# Changing an antibody against a Bombilactobacillus DUF1934 protein

Our target is a DUF1934 domain-containing protein from Bombilactobacillus, and we may be looking at just one domain of it.

Target sequence: MERNAQNVQVHLKTQVVQDGEINNYHVDQAGEVVRLGDKLYIRYQEAPAEQENENVKVIVKIDSDNQISIKRKVGNNLTTNMVFNQLAEQNFDYQTAFGALKLVSRTKKLNVLVAKAPFSGQIDLDYSLHSGDNLIGDYKLQLIFS

The site spans several strands and their connecting loops. It includes a loop running from T96 through A97 and F98 to G99, the aromatic Y94 just before it, and the charged residues E54 and R72.

Our binder is an antibody Fv, and we start from these chains: VH: EVQLVESGGGLIQPGGSLRLSCAASGFKLMSYDMSWVRQAPGKGLEWVSVIFAFGLTSYADSVKGRFTISRDNSKNTLYLQMSSLRAEDTAVYYCARDNTYSFLYWGQGTMVTVSS VL: DIQMTQSPFTLSASVGDRVTITCRASQSISNRLNWYQQKPGKAPKLLIYAASNLQSGVPSRFSGSESGTDFTLTISSLQPEDFATYYCQQSYGGQATFGQGTKVEIK

Co-folded model of the target and the binder:
């Protein structure tokens, strides 16, 4: 139920290193945080669209000190549920119009800090994505909510 | 309203280079996986390249090493840089937005003709 | 490699006819099959995704079904605007994703 939802501003920065090139991406969106037991869910719409079924929705789940997941939907279609675990690599699918990509995440660093007063938080996540043995890219992600 | 408008097609000699553009409106291009799909005259559809929202790119074997997909998020525009063009690259080139399972939105296409 | 065999290549029909187009995959592709309509000089238009889901704004006379590796697009009562070329497209994997097309012509 949404009575535990708190409105926040979400700031996301991602640095991507792929084939020797560095790219930086930013998202600044209103969102909300929902607490269910020991889990936190950060929800925001990355790219609002005129039609609800075309919005890009992101749900970041803080599952434990060692694991988060990032779920991405276009409308109601789940594109991917990326899982990042400091202790083990994780397998997941990324859905596309030309098939599913089978990807592997390898987490180098995961730090999660949540403050209660004022309510805010920060996720720092360094990881690489792989397809089979092939490196796709290295990622440094920072998400701040407040 | 979602719109995709391709431009930059034309007549080019084999071995030449050409850059196609796809101007997007009604949505943030950076938030979607975007593809180029081509259609040779009288033939079927062929996927060419994708740029994922998270930045990864991929290419069909027939164009790998010769074509580069990119985007300029400040201009909300997708690009296809084509080089070392061959006669078999002659086609209408469409940009298309990926909605996870299918290509929902398409541009009108731009014609590339590679001929001596 | 997944091969998509679309049939027939050409179909002649009259307004009001029930039209059936078949696409066969060389291996299992789950429900990862889409149908597009294309009119001359125009881009493809999505009709059906995930084998049987009707895209928003597409008339209810269009439907899709699957049986094993056979996928069917049905037009229950053909309308004048339905004369076009139809493509299946597998979204399961690989690069040979589209069928060869079926041209639906007026009888």
């Amino acid at each position: 139920m949404e009575r535990n939802a708190q409105n926040v501003q979400v700031h996301l920065k991602t640095q991507v290193v792929q084939d020797g090139e560095i790219n930086n991406y930013h998202v600044d969106q209103a969102g909300e945080v929902v607490r269910l037991g020991d889990k936190l869910y950060i929800r925001y719409q990355e790219a609002p669209a005129e039609q609800e079924n075309e919005n890009v929705k992101v749900i970041v789940k803080i599952d434990s000190d060692n694991q988060i997941s990032i779920k991405r939907k276009v409308g109601n279609n789940l594109t991917t549920n990326m899982v990042f675990n400091q202790l083990a690599e994780q397998n997941f699918d990324y859905q596309t119009a030309f098939g599913a990509l089978k990807l592997v995440s390898r987490t180098k660093k995961l730090n999660v800090l949540v403050a209660k007063a004022p309510f805010s938080g920060q996720i720092d996540l360094d990881y690489s994505l792989h397809s089979g043995d092939n490196l796709i890219g290295d990622y440094k992600l920072q998400l701040i909510f407040s | 309203e979602v719109q995709l408008v391709e431009s930059g097609g034309g007549l080019i000699q084999p071995g030449g280079s050409l850059r196609l553009s796809c101007a997007a409106s009604g949505f943030k291009l950076m938030s979607y996986d975007m593809s180029w799909v081509r259609q040779a005259p009288g033939k079927g559809l062929e996927w060419v390249s994708v740029i994922f929202a998270f930045g990864l790119t991929s290419y069909a074997d027939s164009v790998k090493g010769r074509f580069t997909i990119s985007r300029d998020n400040s201009k909300n525009t997708l690009y296809l840089q084509m080089s070392s063009l061959r006669a078999e690259d002659t086609a209408v080139y469409y940009c298309a937005r990926d909605n996870t399972y299918s290509f929902l939105y398409w541009g009108q296409g731009t014609m590339v003709t590679v001929s001596s | 490699d997944i091969q998509m065999t679309q049939s027939p290549f050409t179909l002649s029909a009259s307004v009001g006819d029930r039209v059936t187009i078949t696409c066969r995959a060389s291996q299992s592709i789950s429900n990862r099959l889409n149908w597009y309509q294309q009119k001359p000089g125009k881009a493809p238009k999505l009709l059906i995704y995930a084998a049987s889901n009707l895209q928003s704004g597409v008339p209810s006379r269009f439907s899709g079904s699957e049986s094993g590796t056979d996928f069917t697009l049905t037009i229950s009562s053909l309308q004048p605007e339905d004369f076009a070329t139809y493509y299946c497209q597998q979204s399961y994997g690989g690069q040979a994703t589209f069928g060869q097309g079926t041209k639906v012509e007026i009888k």

Numbering runs sequentially along each chain. I label antibody residues heavy-chain or light-chain; unlabelled residues belong to the target. Everything I say about structures and binding comes from computation, and none of it has been measured. We compare each design with the working design, the best one so far, beginning with the starting antibody.

## Heavy-chain S102A

The predicted change in binding for heavy-chain S102A is essentially none. This CDR-H3 serine only grazes A97, and so does alanine. The hydroxyl seems to contribute little, and we keep the starting antibody.

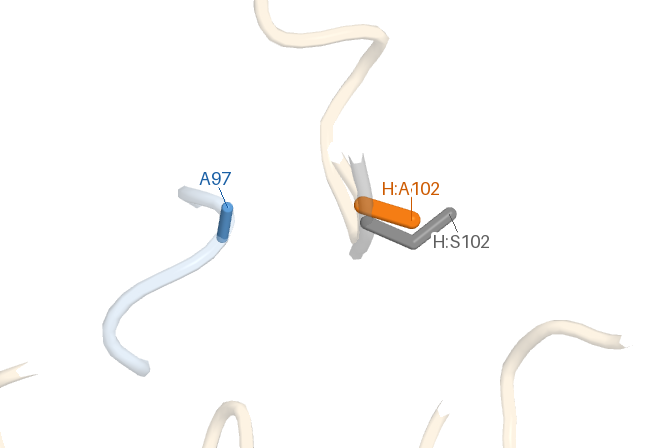
Heavy-chain S102A beside A97, with the old side chain gray, the new one orange and target residues blue. In every panel, a dashed line is a polar contact in that particular model; only those that persist from model to model count as bonds in the text.

## Heavy-chain S31G and light-chain R32I

Together, heavy-chain S31G and light-chain R32I are expected to weaken the complex greatly. In CDR-H1, the serine's backbone hydrogen-bonds to R72. In CDR-L1, the arginine hydrogen-bonds to Q95 and the backbone of T96.

The variant has no reliable pose from which to read new contacts. Isoleucine cannot make arginine's side-chain hydrogen bonds, and glycine may loosen its loop, but we cannot divide the blame. We keep neither.

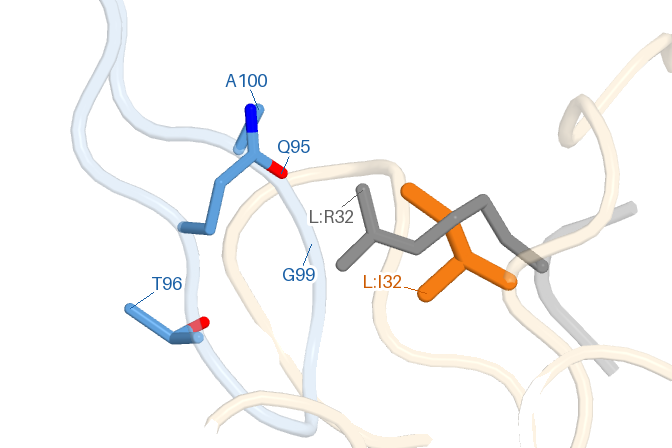
Light-chain R32I, overlaid on the earlier design's pose, with Q95, T96, G99 and A100.

## Light-chain G93E

Carrying light-chain G93E, the antibody is predicted to bind about as well as the working design. This CDR-L3 position brushes F98 and G99 with either residue. There appears to be room for a side chain, but the acid finds no evident partner. We leave it behind.

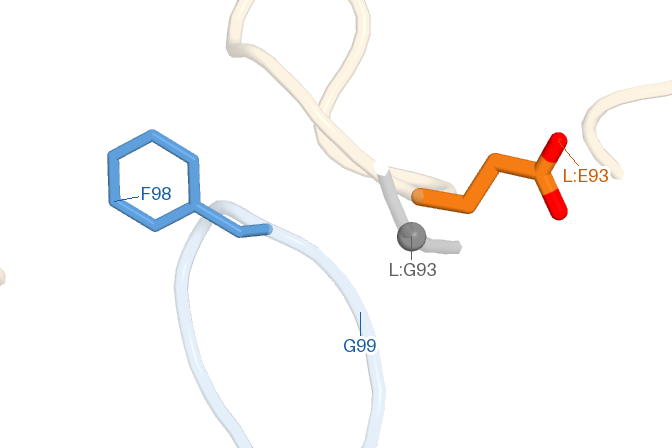
Light-chain G93E near F98 and G99.

## Heavy-chain T100Y

Put simply, heavy-chain T100Y makes the modelled antibody stick less tightly. The CDR-H3 threonine nestles against N77, T79 and Q95, hydrogen-bonds to T79, and pairs its backbone with that of T96. Tyrosine instead rests on V74, and its backbone pairs with A97.

Other contacts shift too: heavy-chain R97 gains a salt bridge with E52, while heavy-chain Y101 leaves N77 and heavy-chain Y105 loses its hydrogen bond to E54. The ring is probably too large for the threonine's niche. Threonine stays.

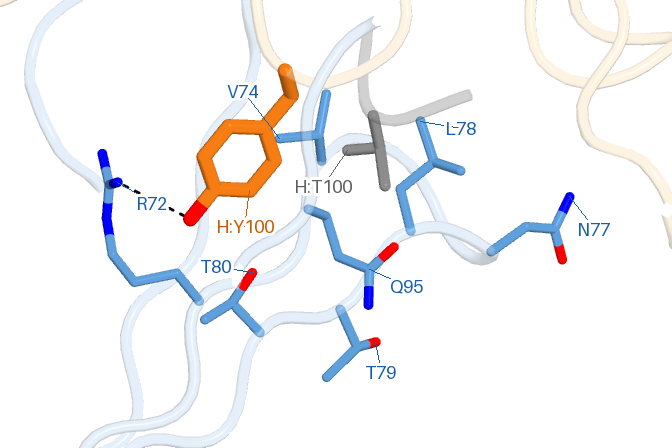
Heavy-chain T100Y among V74, N77, T79 and Q95.

## Light-chain S91F

For light-chain S91F, the computed effect on binding is a large decrease. The CDR-L3 serine sits against A97 and makes a backbone-to-backbone hydrogen bond with G99. With phenylalanine, no dependable pose emerges. My inference is that a ring will not fit where the two backbones come so close. We discard it.

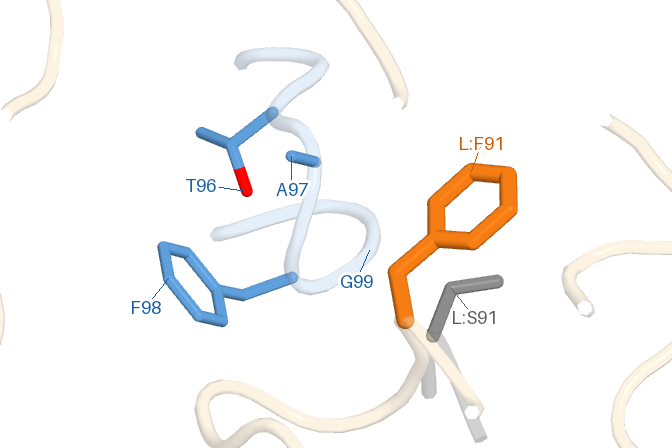
Light-chain S91F beside the loop from T96 to G99.

## Light-chain G93N

Light-chain G93N is expected to strengthen the complex. Like glycine, asparagine makes only glancing contact with F98 and G99. The gains lie elsewhere: light-chain Q95 forms a backbone hydrogen bond with F98, and heavy-chain T57 hydrogen-bonds to Q18.

Perhaps asparagine favors a useful CDR-L3 shape that glutamate does not, though its own contacts don't explain the result. This becomes our working design.

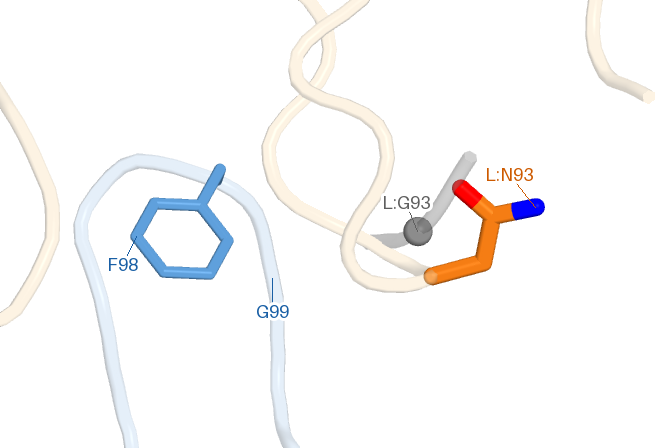
Light-chain G93N near F98 and G99.

## Heavy-chain D98L and light-chain S91G

With heavy-chain D98L and light-chain S91G, we have a stronger predicted binder than the working design. The CDR-H3 aspartate lies against T96 and A97 and hydrogen-bonds to the A97 backbone. Leucine gives up that bond and packs against A97 and F98. On the light chain, glycine sheds serine's packing with A97 and F98 but keeps the backbone bond to G99.

Elsewhere, heavy-chain F54 gains L101, L103 and I136, while some packing on Y94 and the heavy-chain T57 backbone bond to Q18 disappear. Leucine plausibly suits this nonpolar loop better than a charge, and glycine may make room. Neither is tested alone, so the credit goes to the pair, and we carry both forward.

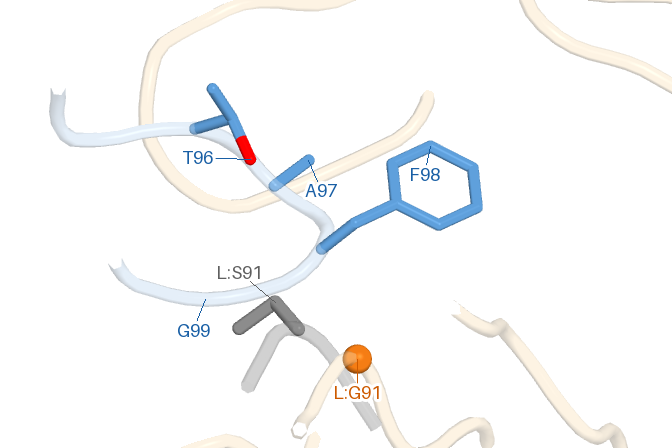
Light-chain S91G beside T96, A97, F98 and G99.

## Heavy-chain M30R

In plain terms, heavy-chain M30R loosens the antibody's predicted grip. The CDR-H1 methionine just reaches N23, whereas arginine packs against Y25. That sounds like a gain, so the contacts don't account for the decline. We retain methionine.

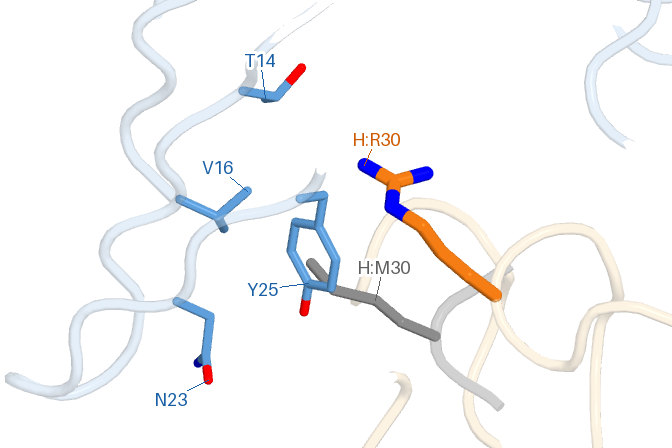
Heavy-chain M30R near N23 and Y25.

## Light-chain A96I

The modelled effect of light-chain A96I on binding is negligible. Both side chains meet F98 from CDR-L3. Around them, contacts are traded: heavy-chain T100 picks up V74 and L78, for example, while heavy-chain F103 loses F98 and heavy-chain S31 loses its bond to R72. The extra bulk seems to rearrange the interface without improving it, so alanine stays.

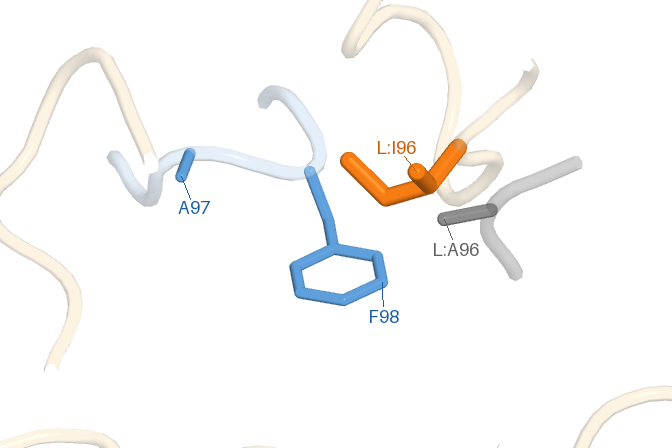
Light-chain A96I beside A97 and F98.

## Light-chain S56K

Light-chain S56K is expected to leave the complex about as stable as before. The CDR-L2 serine has no persistent target contact, and lysine only skims Q51. This position is probably too peripheral to matter much, and we pass on the change.

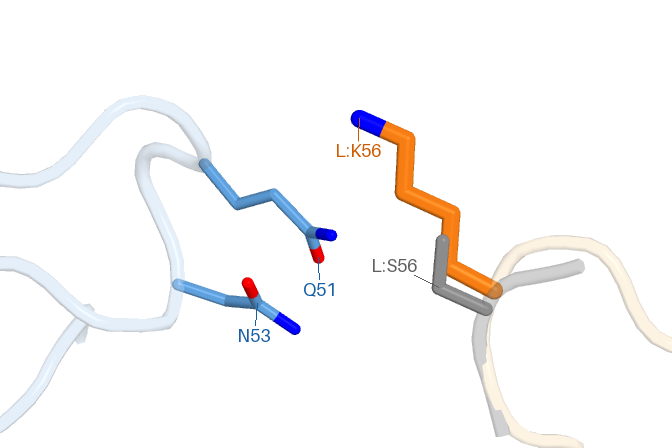
Light-chain S56K near Q51 and N53.

## Light-chain Y92F

Carrying light-chain Y92F, the antibody is predicted to be much the same binder as the working design. The CDR-L3 tyrosine lightly touches F98 and G99, and phenylalanine grazes only F98. Heavy-chain N73 gains packing on Y25, with no apparent benefit. The hydroxyl looks dispensable, but we have no reason to remove it.

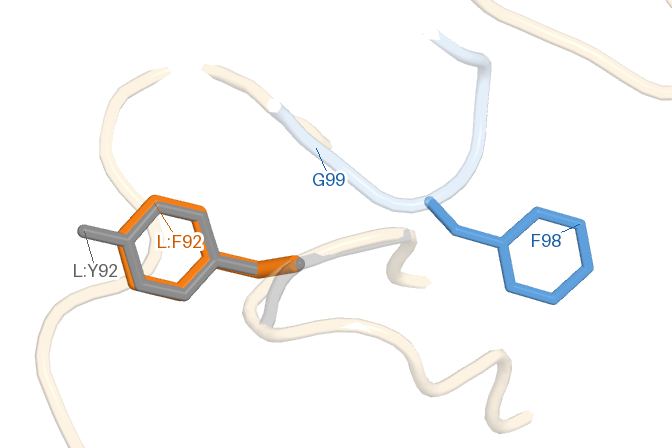
Light-chain Y92F near F98 and G99.

## Heavy-chain A53I

Simply put, heavy-chain A53I makes the modelled antibody hold on far more tightly. In CDR-H2, alanine hardly reaches Y94, while isoleucine packs against both Y94 and R72. Heavy-chain D33 and heavy-chain F52 regain their packing on Y94, and heavy-chain F54 trades L101 and I136 for M82.

The branched side chain likely fills a gap between the tyrosine ring and the arginine, whose long stem offers a nonpolar surface. We adopt this as the working design.

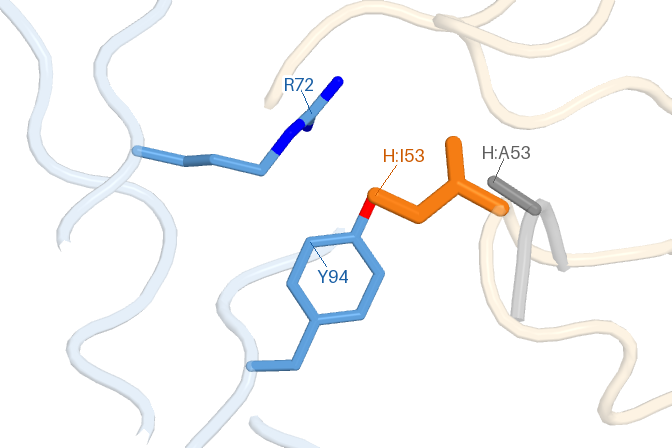
Heavy-chain A53I with R72 and Y94.

## Light-chain G94A

For light-chain G94A, the computed shift in binding is about nil. Glycine and alanine make the same backbone hydrogen bond from CDR-L3 to F98. Since that bond needs no side chain, the added methyl seems merely tolerated. We stay with glycine.

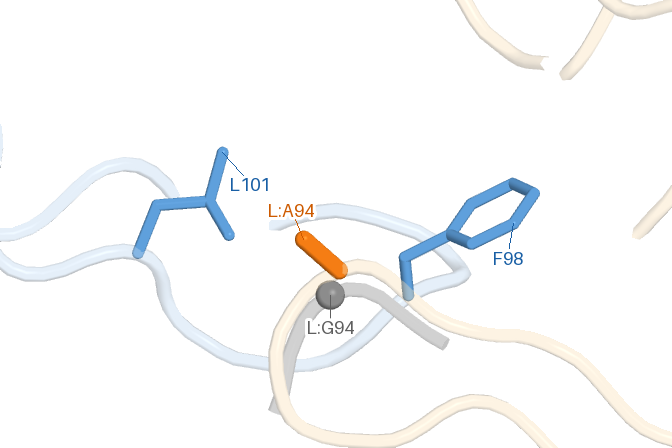
Light-chain G94A near F98 and L101.

## Heavy-chain F52L

Heavy-chain F52L is expected to weaken the complex. The CDR-H2 phenylalanine spans Y94, T96, F98 and L101, whereas leucine reaches only Y94 and T96. Light-chain N93 also loses a backbone bond to F98, although heavy-chain F54 gains one to Q18. Being hydrophobic is apparently not enough here; the patch seems to need the ring's breadth. We keep phenylalanine.

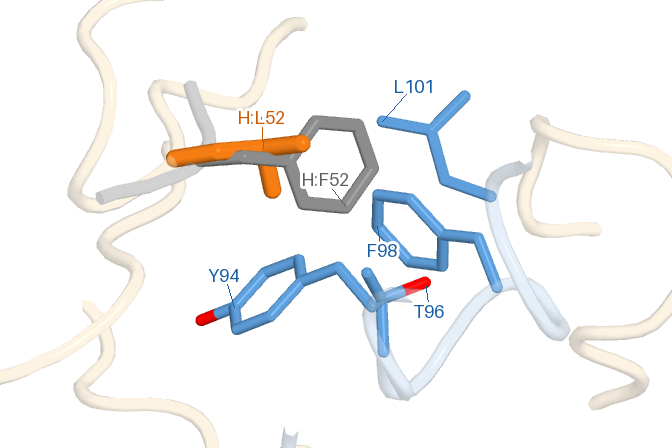
Heavy-chain F52L among Y94, T96, F98 and L101.

## What this target wants from a binder

Our best design combines heavy-chain A53I and D98L with light-chain S91G and G93N. It is predicted to bind far better than the starting antibody, and its interface is modelled with confidence.

Final sequences: VH: EVQLVESGGGLIQPGGSLRLSCAASGFKLMSYDMSWVRQAPGKGLEWVSVIFIFGLTSYADSVKGRFTISRDNSKNTLYLQMSSLRAEDTAVYYCARLNTYSFLYWGQGTMVTVSS VL: DIQMTQSPFTLSASVGDRVTITCRASQSISNRLNWYQQKPGKAPKLLIYAASNLQSGVPSRFSGSESGTDFTLTISSLQPEDFATYYCQQGYNGQATFGQGTKVEIK

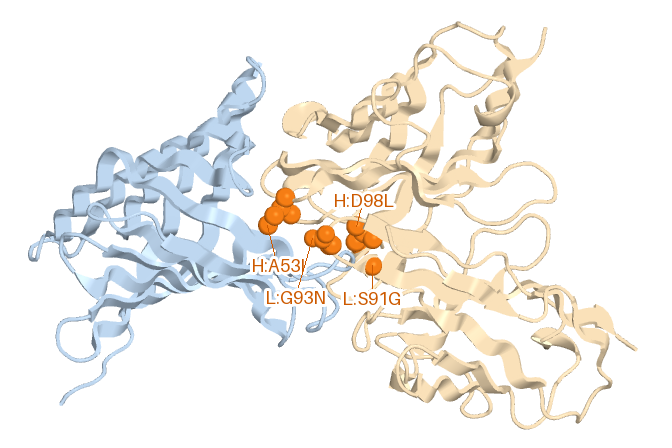
The whole final complex, with the target pale blue, the binder pale orange and side chains that differ from the start as orange spheres.

The predictions favor a nonpolar cradle for F98, built from heavy-chain W47, V50, F52, L98 and F103 and light-chain A96. Around Y94, they favor an aromatic ring at heavy-chain 52 and a branched hydrophobe at heavy-chain 53, with heavy-chain F54 packing alongside and heavy-chain D33 supplying a hydrogen bond.

Polar contacts surround this core. Light-chain N93 and G94 pair with the F98 backbone, light-chain R32 bonds to the T96 backbone, heavy-chain S31 engages E46 and R72, and heavy-chain R97 and Y105 hold E54.

Finally, the predictions favor small residues at light-chain 91 and heavy-chain 100, where aromatic rings fare poorly. They also argue against arginine at heavy-chain 30, leucine at heavy-chain 52, and combining glycine at heavy-chain 31 with isoleucine at light-chain 32.